# Designing a nanobody against a Flavobacteriaceae plasmid stabilization protein

The target is a plasmid stabilization protein from Flavobacteriaceae, or possibly one domain of it: MVREIIWTNNAEADLNFCFSEFLEHCESLDVTKRIFIEIYNSVSILATNAEIYKLDLLKKNNKGNIRFFEKHSYRISYLIDTKFVYILRIRPSRKEPLEF

The starting binder is a nanobody, numbered sequentially rather than by an antibody scheme: QVQLQESGGGLVQAGGSLRLSCTTSGRIFSKDDLSWFRQAPGEEREFVGAILWIGSFTYYADSVKGRFTISRDNAKNTFYLQMNSLKTEDTAVYYCAAAHYDRSPKDPSSMDYWGQGTQVTVSS

Structure prediction before any mutation:
């Protein structure tokens, strides 16, 4: 079974915001591009293997369809549907997960 | 083969605005970044800004941030450089260039394709 990956407007906005913030701190466009292209490409496995990552336990009504993973110290959350995987949010990882 | 052609250059007074266009005569590669460069007489080509394939993210040299805006119209195979609040130091030949996304958009030596250039002259 193969699902189509859909980037939500919020996830696209998050990606652009995180890119700009990382670039401002890192001050290297080449490093920033590599990291964020790798983050963008990291969702491709979800088309065939959507259930390999952790449940988002901060969701009270999560029926096992909202999950997350981390890449380059960013947390990517996604929603599993019958035919689709929706990329929901991208945020810097925190050492204190209670803020998510 | 991809060819790039700039247009829209000309003479403008300081404080004015000008919009440059970069049109391709061939197929736009789906994973290419577009960069704008400029070159004043006796100087090396200077990075102005880029629009990246990923997320259509735009990035600018400090000297033009807040004054210049890059955009694209994929239906017309055209990219734009909107230049506002022009200064005499913006006088240069402006070039569009393209390269595969895994190369540096700021480095002229990384570009696969160049346009012929369009002159922008800003008078006091």
């Amino acid at each position: 079974m193969v699902r189509e990956i859909i980037w939500t407007n919020n996830a696209e906005a998050d990606l652009n915001f995180c890119f700009s913030e990382f670039l401002e701190h890192c001050e290297s466009l080449d490093v920033t591009k590599r990291i964020f292209i790798e983050i963008y490409n990291s969702v491709s496995i979800l088309a065939t293997n959507a259930e390999i990552y952790k449940l988002d336990l901060l969701k009270k009504n999560n029926k096992g369809n909202i999950r997350f993973f981390e890449k380059h110290s960013y947390r990517i959350s996604y929603l599993i549907d019958t035919k689709f995987v929706y990329i929901l949010r991208i945020r810097p990882s925190r050492k204190e997960p209670l803020e998510f | 083969q991809v060819q790039l052609q700039e247009s829209g250059g000309g003479l403008v007074q300081a404080g004015g605005s000008l919009r440059l266009s970069c049109t391709t005569s061939g197929r736009i590669f789906s994973k290419d970044d577009l960069s704008w460069f400029r070159q004043a007489p006796g100087e090396e080509r200077e990075f102005v800004g880029a629009i990246l394939w990923i997320g259509s993210f735009t990035y600018y040299a400090d000297s033009v941030k807040g004054r210049f805006t890059i955009s694209r119209d994929n239906a017309k195979n055209t990219f734009y450089l909107q230049m506002n609040s022009l200064k005499t130091e913006d006088t240069a030949v402006y070039y569009c260039a393209a390269a595969h996304y895994d190369r540096s958009p700021k480095d002229p030596s990384s570009m696969d394709y160049w346009g012929q250039g369009t002159q922008v002259t800003v008078s006091s």

Every structure and outcome here is a computed prediction, not an experimental measurement.

1. What would you expect if D33Q+G55T were applied to the starting binder, our first baseline? Result: Expect weaker binding. In the baseline, Asp33 in CDR1 forms a salt bridge with target Lys33, and Gly55 in CDR2 just brushes target Asn16. The variant cannot be placed reliably on the target. Losing the negative charge is a plausible cause, but either substitution could be responsible, and neither is kept.

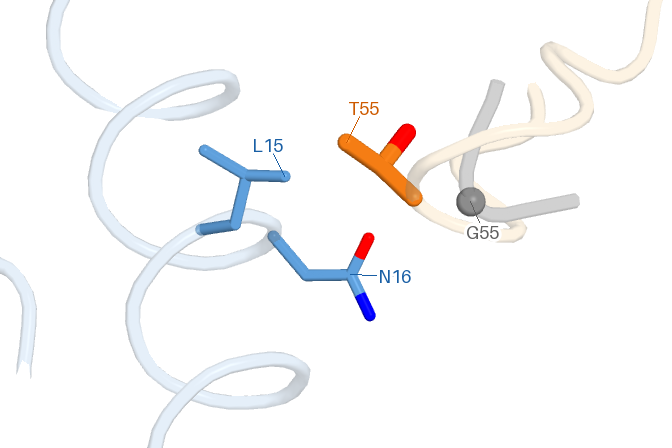
G55T is shown near target Leu15 and Asn16, with the old side chain in gray, the new one in orange and target residues in blue. Each close-up shows one of several predicted models, with close polar atoms joined by dashes; some don't hold up in repeat predictions, and the text doesn't count them.

2. What happens to affinity when G55A+F57L is introduced? Result: Predicted affinity holds steady. In CDR2, Ala55 rests against target Leu15, whereas glycine only grazes target Asn16. Leu57 retains phenylalanine's contact with target Phe19 and also reaches Asn16. An added methyl group and a hydrophobic swap seem tolerable together, but the baseline stays as it is.

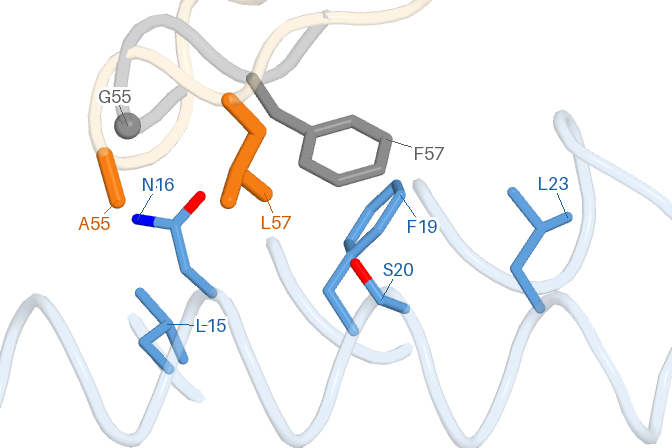
G55A+F57L is shown with target Leu15, Asn16, Phe19, Ser20 and Leu23.

3. Is L52Q harmful or helpful? Result: Harmful, according to the prediction. Leu52 in CDR2 lies against target Phe19 and Lys33, and with glutamine there is no dependable bound structure. A polar amide probably makes a poor partner for an aromatic ring and the hydrocarbon stem of a lysine. Leucine stays.

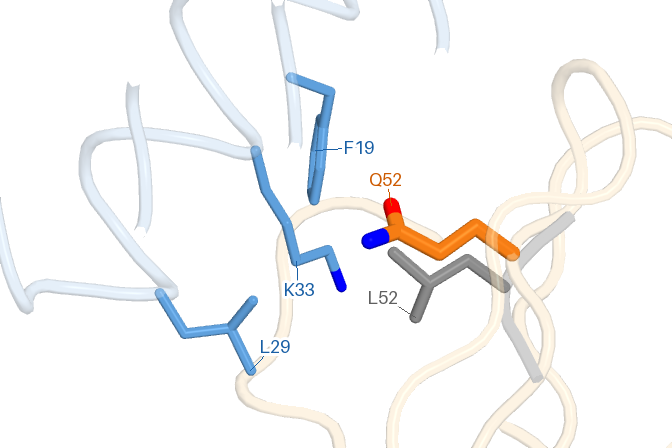
L52Q is shown with target Phe19, Leu29 and Lys33.

4. Would the T58P variant bind more weakly than the baseline, or more strongly? Result: More strongly, as modelled. Thr58 in CDR2 has no consistent contact with the target, and Pro58 only skims target Asn16, so direct contact hardly explains the gain. Proline restricts the backbone and may hold neighboring binder residues in a useful shape. T58P joins the baseline.

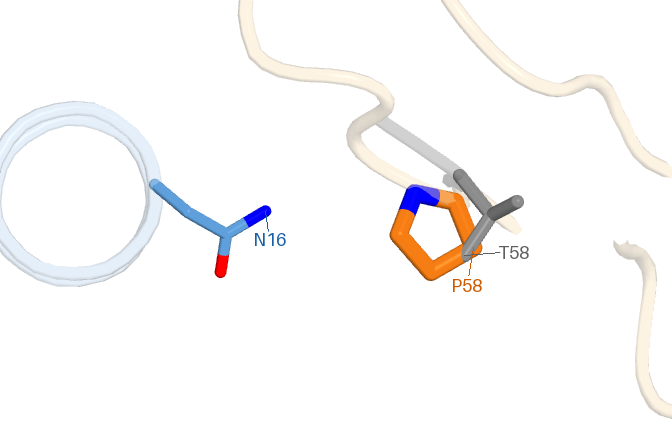
T58P is shown with target Asn16.

5. In which direction does I54R+G55S push binding? Result: Sharply downward, the prediction says. In the updated baseline, Ile54 in CDR2 nestles among target Leu15, Phe19, Phe36, Ile37 and Tyr40, while binder Gly55 makes a backbone hydrogen bond with target Asn16. The variant finds no convincing fit. Burying a charged arginine in this hydrophobic patch is probably costly, though serine may contribute too. Both substitutions are dropped.

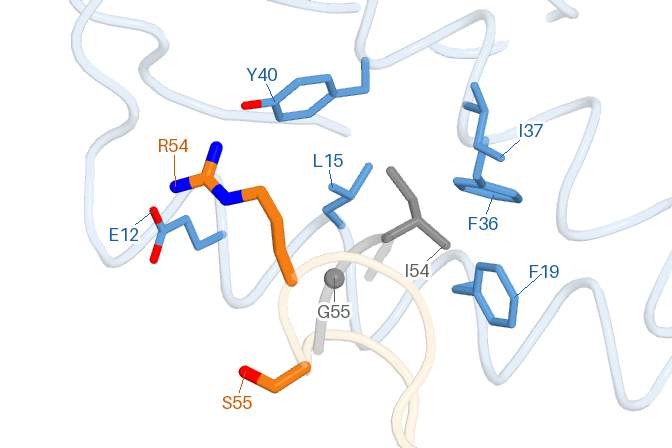
I54R+G55S is laid onto the baseline's pose, beside target Glu12, Leu15, Phe19, Phe36, Ile37 and Tyr40.

6. Consider I54L+Y101V. Does it raise, lower or preserve binding? Result: It lowers predicted binding. Binder Ile54 occupies the hydrophobic patch, and Tyr101 in CDR3 touches target Ile37 and shares a backbone hydrogen bond with target Lys33. The variant's position is too uncertain to reveal new contacts. Leucine branches differently from isoleucine and may fit less well, but its effect cannot be separated from that of Val101. The baseline stands.

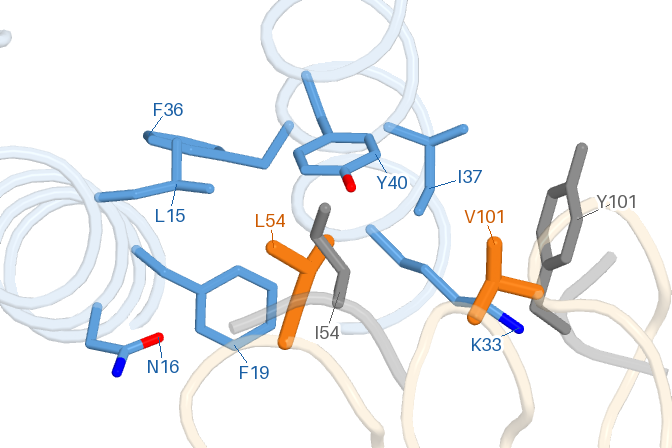
I54L+Y101V is shown with target Leu15, Asn16, Phe19, Lys33, Phe36, Ile37 and Tyr40.

7. What would you expect from I54W+R103E? Result: Expect much weaker binding. The substitutions replace binder Ile54 in the hydrophobic patch and Arg103 in CDR3, which has a backbone hydrogen bond with target Lys33. No trustworthy arrangement of the complex emerges. Tryptophan may be too bulky for the patch, or the charge reversal may unsettle CDR3. Neither is carried forward.

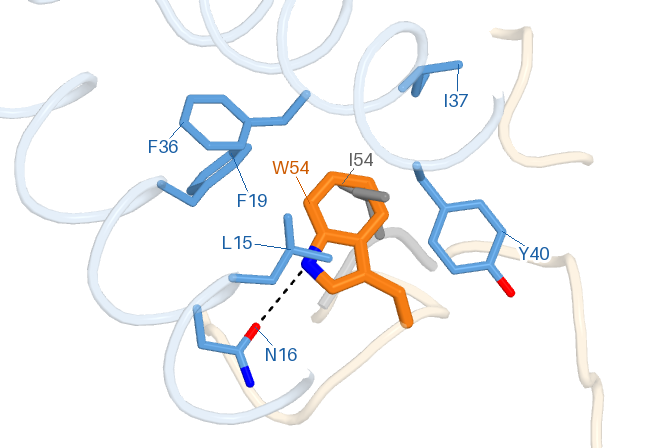
I54W is shown with target Leu15, Asn16, Phe19, Phe36, Ile37 and Tyr40.

8. What happens to affinity when L52V is introduced? Result: Computed affinity stays about level. Binder Leu52 touches target Phe19 and Lys33, while the shorter valine reaches only Lys33. Nearby, binder Ile54 gains a contact with that same lysine, which may offset the loss. Unlike glutamine, valine keeps the position nonpolar, a likely reason it is tolerated. The baseline is unchanged.

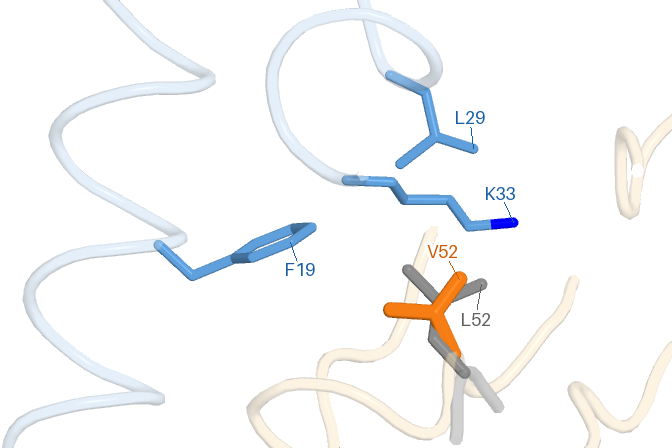
L52V is shown with target Phe19, Leu29 and Lys33.

9. Is L52V+Y101Q harmful or helpful? Result: Helpful, by the prediction. Binder Val52 now touches target Leu29 as well as leucine's partners, Phe19 and Lys33, and binder Ile54 again picks up Lys33. Gln101 in CDR3 preserves tyrosine's backbone hydrogen bond with target Lys33 and its contact with target Ile37. Because L52V alone makes little difference, Y101Q appears to tip the balance, at least alongside valine, although its unchanged contacts do not show why. Both substitutions enter the baseline.

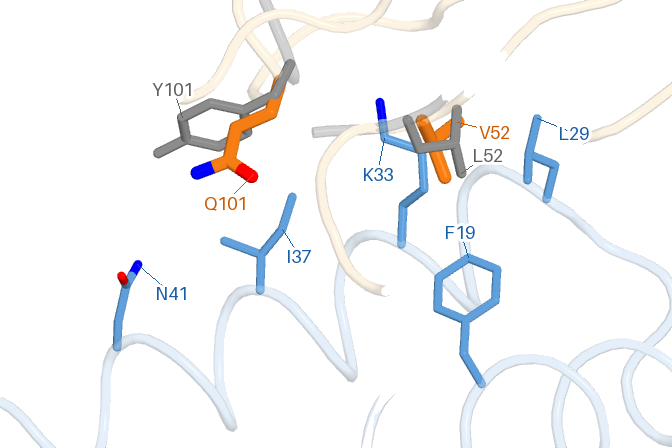
L52V+Y101Q is shown with target Phe19, Leu29, Lys33, Ile37 and Asn41.

10. Would the F57Y variant bind more weakly than the baseline, or more strongly? Result: Neither; the two are predicted to be roughly equal. Either ring at this CDR2 position lies against target Phe19, Ser20 and Leu23. The ring presumably supplies the packing, with tyrosine's hydroxyl adding little. The baseline keeps Phe57.

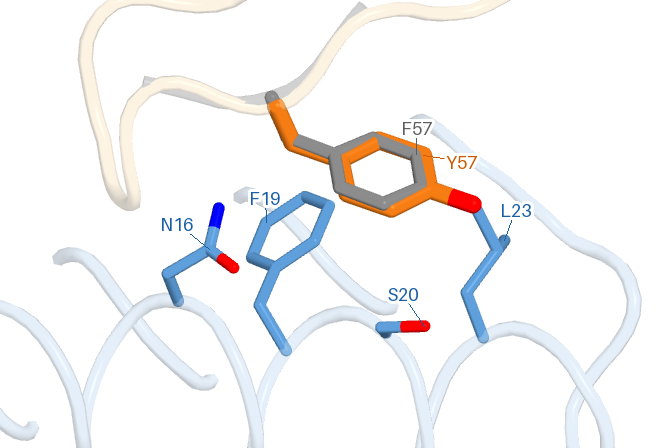
F57Y is shown with target Asn16, Phe19, Ser20 and Leu23.

11. In which direction does V52Y+G55Q push binding? Result: Far downward, as computed. Binder Val52 sits among target Phe19, Leu29 and Lys33, and binder Gly55 has its backbone hydrogen bond with target Asn16. With two much larger residues in CDR2, the variant has no clear placement. Crowding at either position could be to blame, and the pair is discarded.

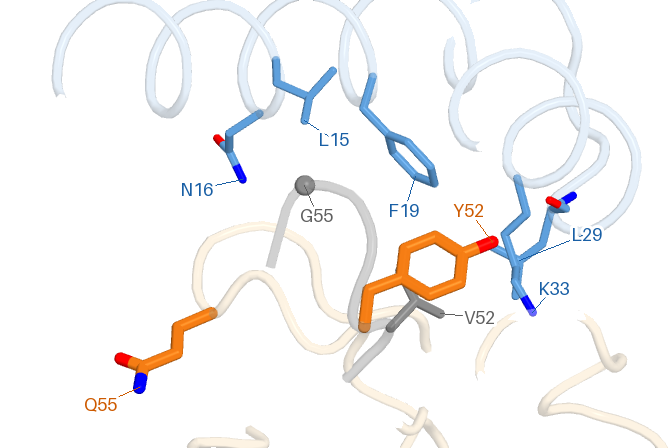
V52Y+G55Q is laid onto the baseline's pose, beside target Leu15, Asn16, Phe19, Leu29 and Lys33.

12. Consider D33E. Does it raise, lower or preserve binding? Result: It lowers modelled binding. Binder Glu33 keeps aspartate's salt bridge with target Lys33 and also leans against that residue. Meanwhile, target Ile37 gains a contact with binder Trp53 and loses one with binder Gln101. The extra methylene may shift how the loops sit, which suggests that length matters here as well as charge. Asp33 is retained.

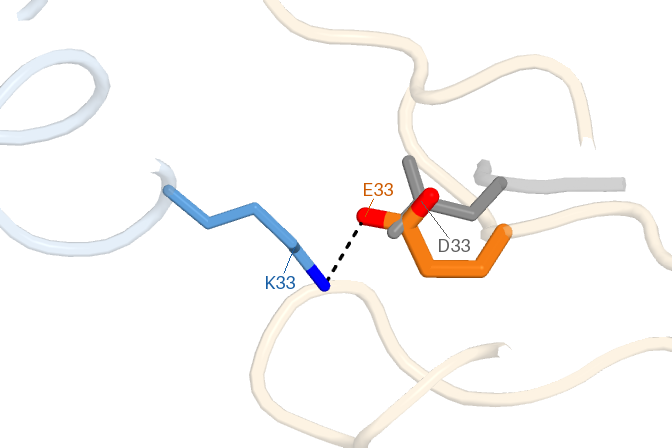
D33E is shown with target Lys33.

13. What would you expect if I54V were applied to the binder? Result: Expect stronger binding. Binder Ile54 contacts target Phe19, Lys33, Phe36, Ile37 and Tyr40, of which valine keeps Phe19, Phe36 and Ile37. Extra contact at this position therefore cannot explain the gain. Valine has isoleucine's branching near the backbone with less bulk, and may let CDR2 settle more comfortably. I54V joins the baseline.

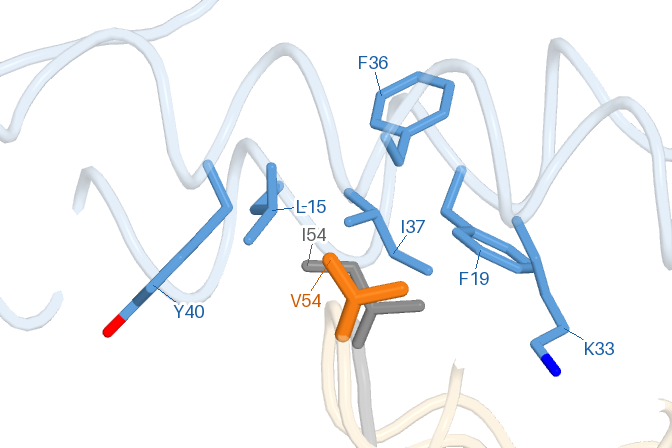
I54V is shown with target Leu15, Phe19, Lys33, Phe36, Ile37 and Tyr40.

14. What happens to affinity when G55E is introduced? Result: Predicted affinity falls steeply. Binder Gly55 comes close enough to target Asn16 for a backbone hydrogen bond, whereas the glutamate variant yields no reliable complex. There is probably little room for a long, charged side chain. The alanine tolerated in trial 2, alongside F57L and before T58P, is far smaller and uncharged. Glycine stays.

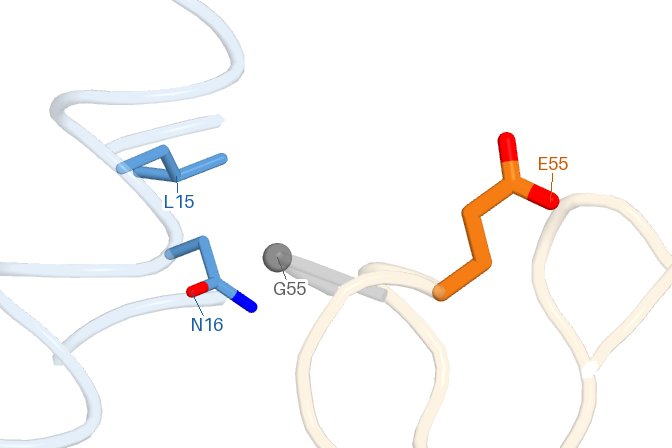
G55E is laid onto the baseline's pose, beside target Leu15 and Asn16.

15. Is D33R harmful or helpful? Result: Very harmful, the prediction indicates. Binder Asp33 pairs with target Lys33, and with arginine in its place the nanobody has no well-defined position on the target. The substitution likely turns attraction into repulsion while adding length, which already seems unwelcome with glutamate. The baseline keeps aspartate.

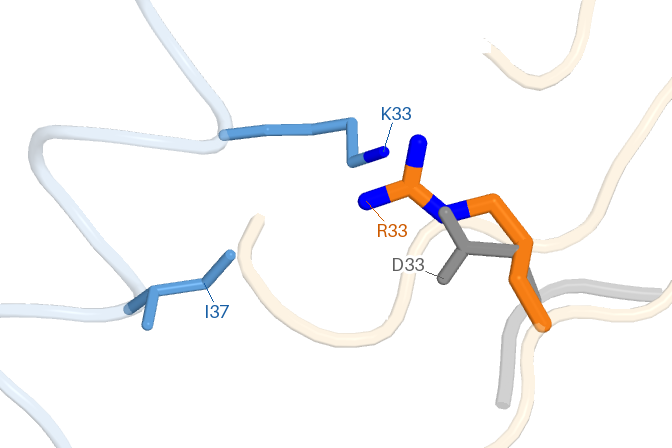
D33R is laid onto the baseline's pose, beside target Lys33 and Ile37.

16. Would the G55D variant bind more weakly than the baseline, or more strongly? Result: Much more weakly, as predicted. Binder Gly55 offers the backbone hydrogen bond with target Asn16, while the variant is placed too uncertainly to assign contacts. Aspartate fares poorly just as glutamate does, so even a short acidic side chain seems to bring too much bulk or charge near target Leu15 and Asn16. The loop may also benefit from glycine's backbone freedom. G55D is not kept.

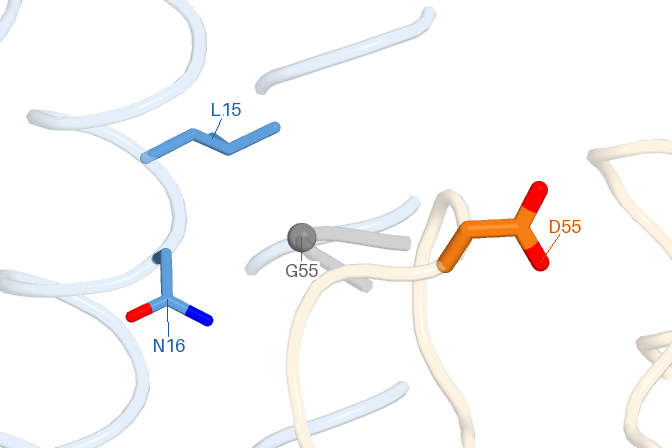
G55D is laid onto the baseline's pose, beside target Leu15 and Asn16.

The best design overall carries L52V+I54V+T58P+Y101Q: QVQLQESGGGLVQAGGSLRLSCTTSGRIFSKDDLSWFRQAPGEEREFVGAIVWVGSFPYYADSVKGRFTISRDNAKNTFYLQMNSLKTEDTAVYYCAAAHQDRSPKDPSSMDYWGQGTQVTVSS

It is predicted to bind far better than the starting nanobody, with moderate confidence in the modelled interface.

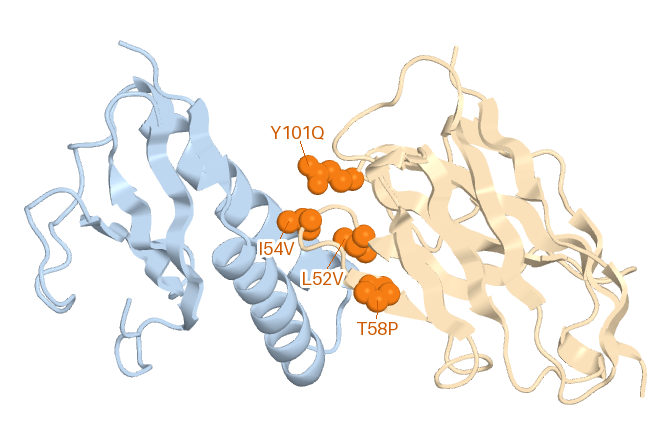
The whole final complex is shown with the target in pale blue, the binder in pale orange and the side chains that differ from the start as orange spheres.

What does this target want from a binder? The predictions favor compact hydrophobic side chains against its helical surface, with binder Val52 on target Phe19 and Lys33, and binder Val54 on target Phe19, Phe36 and Ile37. At binder position 57, phenylalanine and tyrosine cover target Phe19, Ser20 and Leu23 about equally well. Binder Trp53 meets target Tyr40, and binder Tyr59, Pro105 and Lys106 gather around target Leu29, although no trial varies these residues.

Around that packing, the predictions favor a short acid, binder Asp33, opposite target Lys33, which also shares backbone hydrogen bonds with binder Gln101 and Arg103. They favor minimal bulk at binder position 55, where glycine and its neighbor Ser56 make backbone hydrogen bonds with target Asn16. Proline is preferred at binder position 58, perhaps for loop shape, and glutamine at 101 in the company of Val52.

The predictions argue against lengthening or reversing the charge of binder Asp33, putting a polar glutamine at 52, or placing an acid at 55. Large side chains at binder positions 52 and 54 also look best avoided, though that evidence comes only from paired substitutions.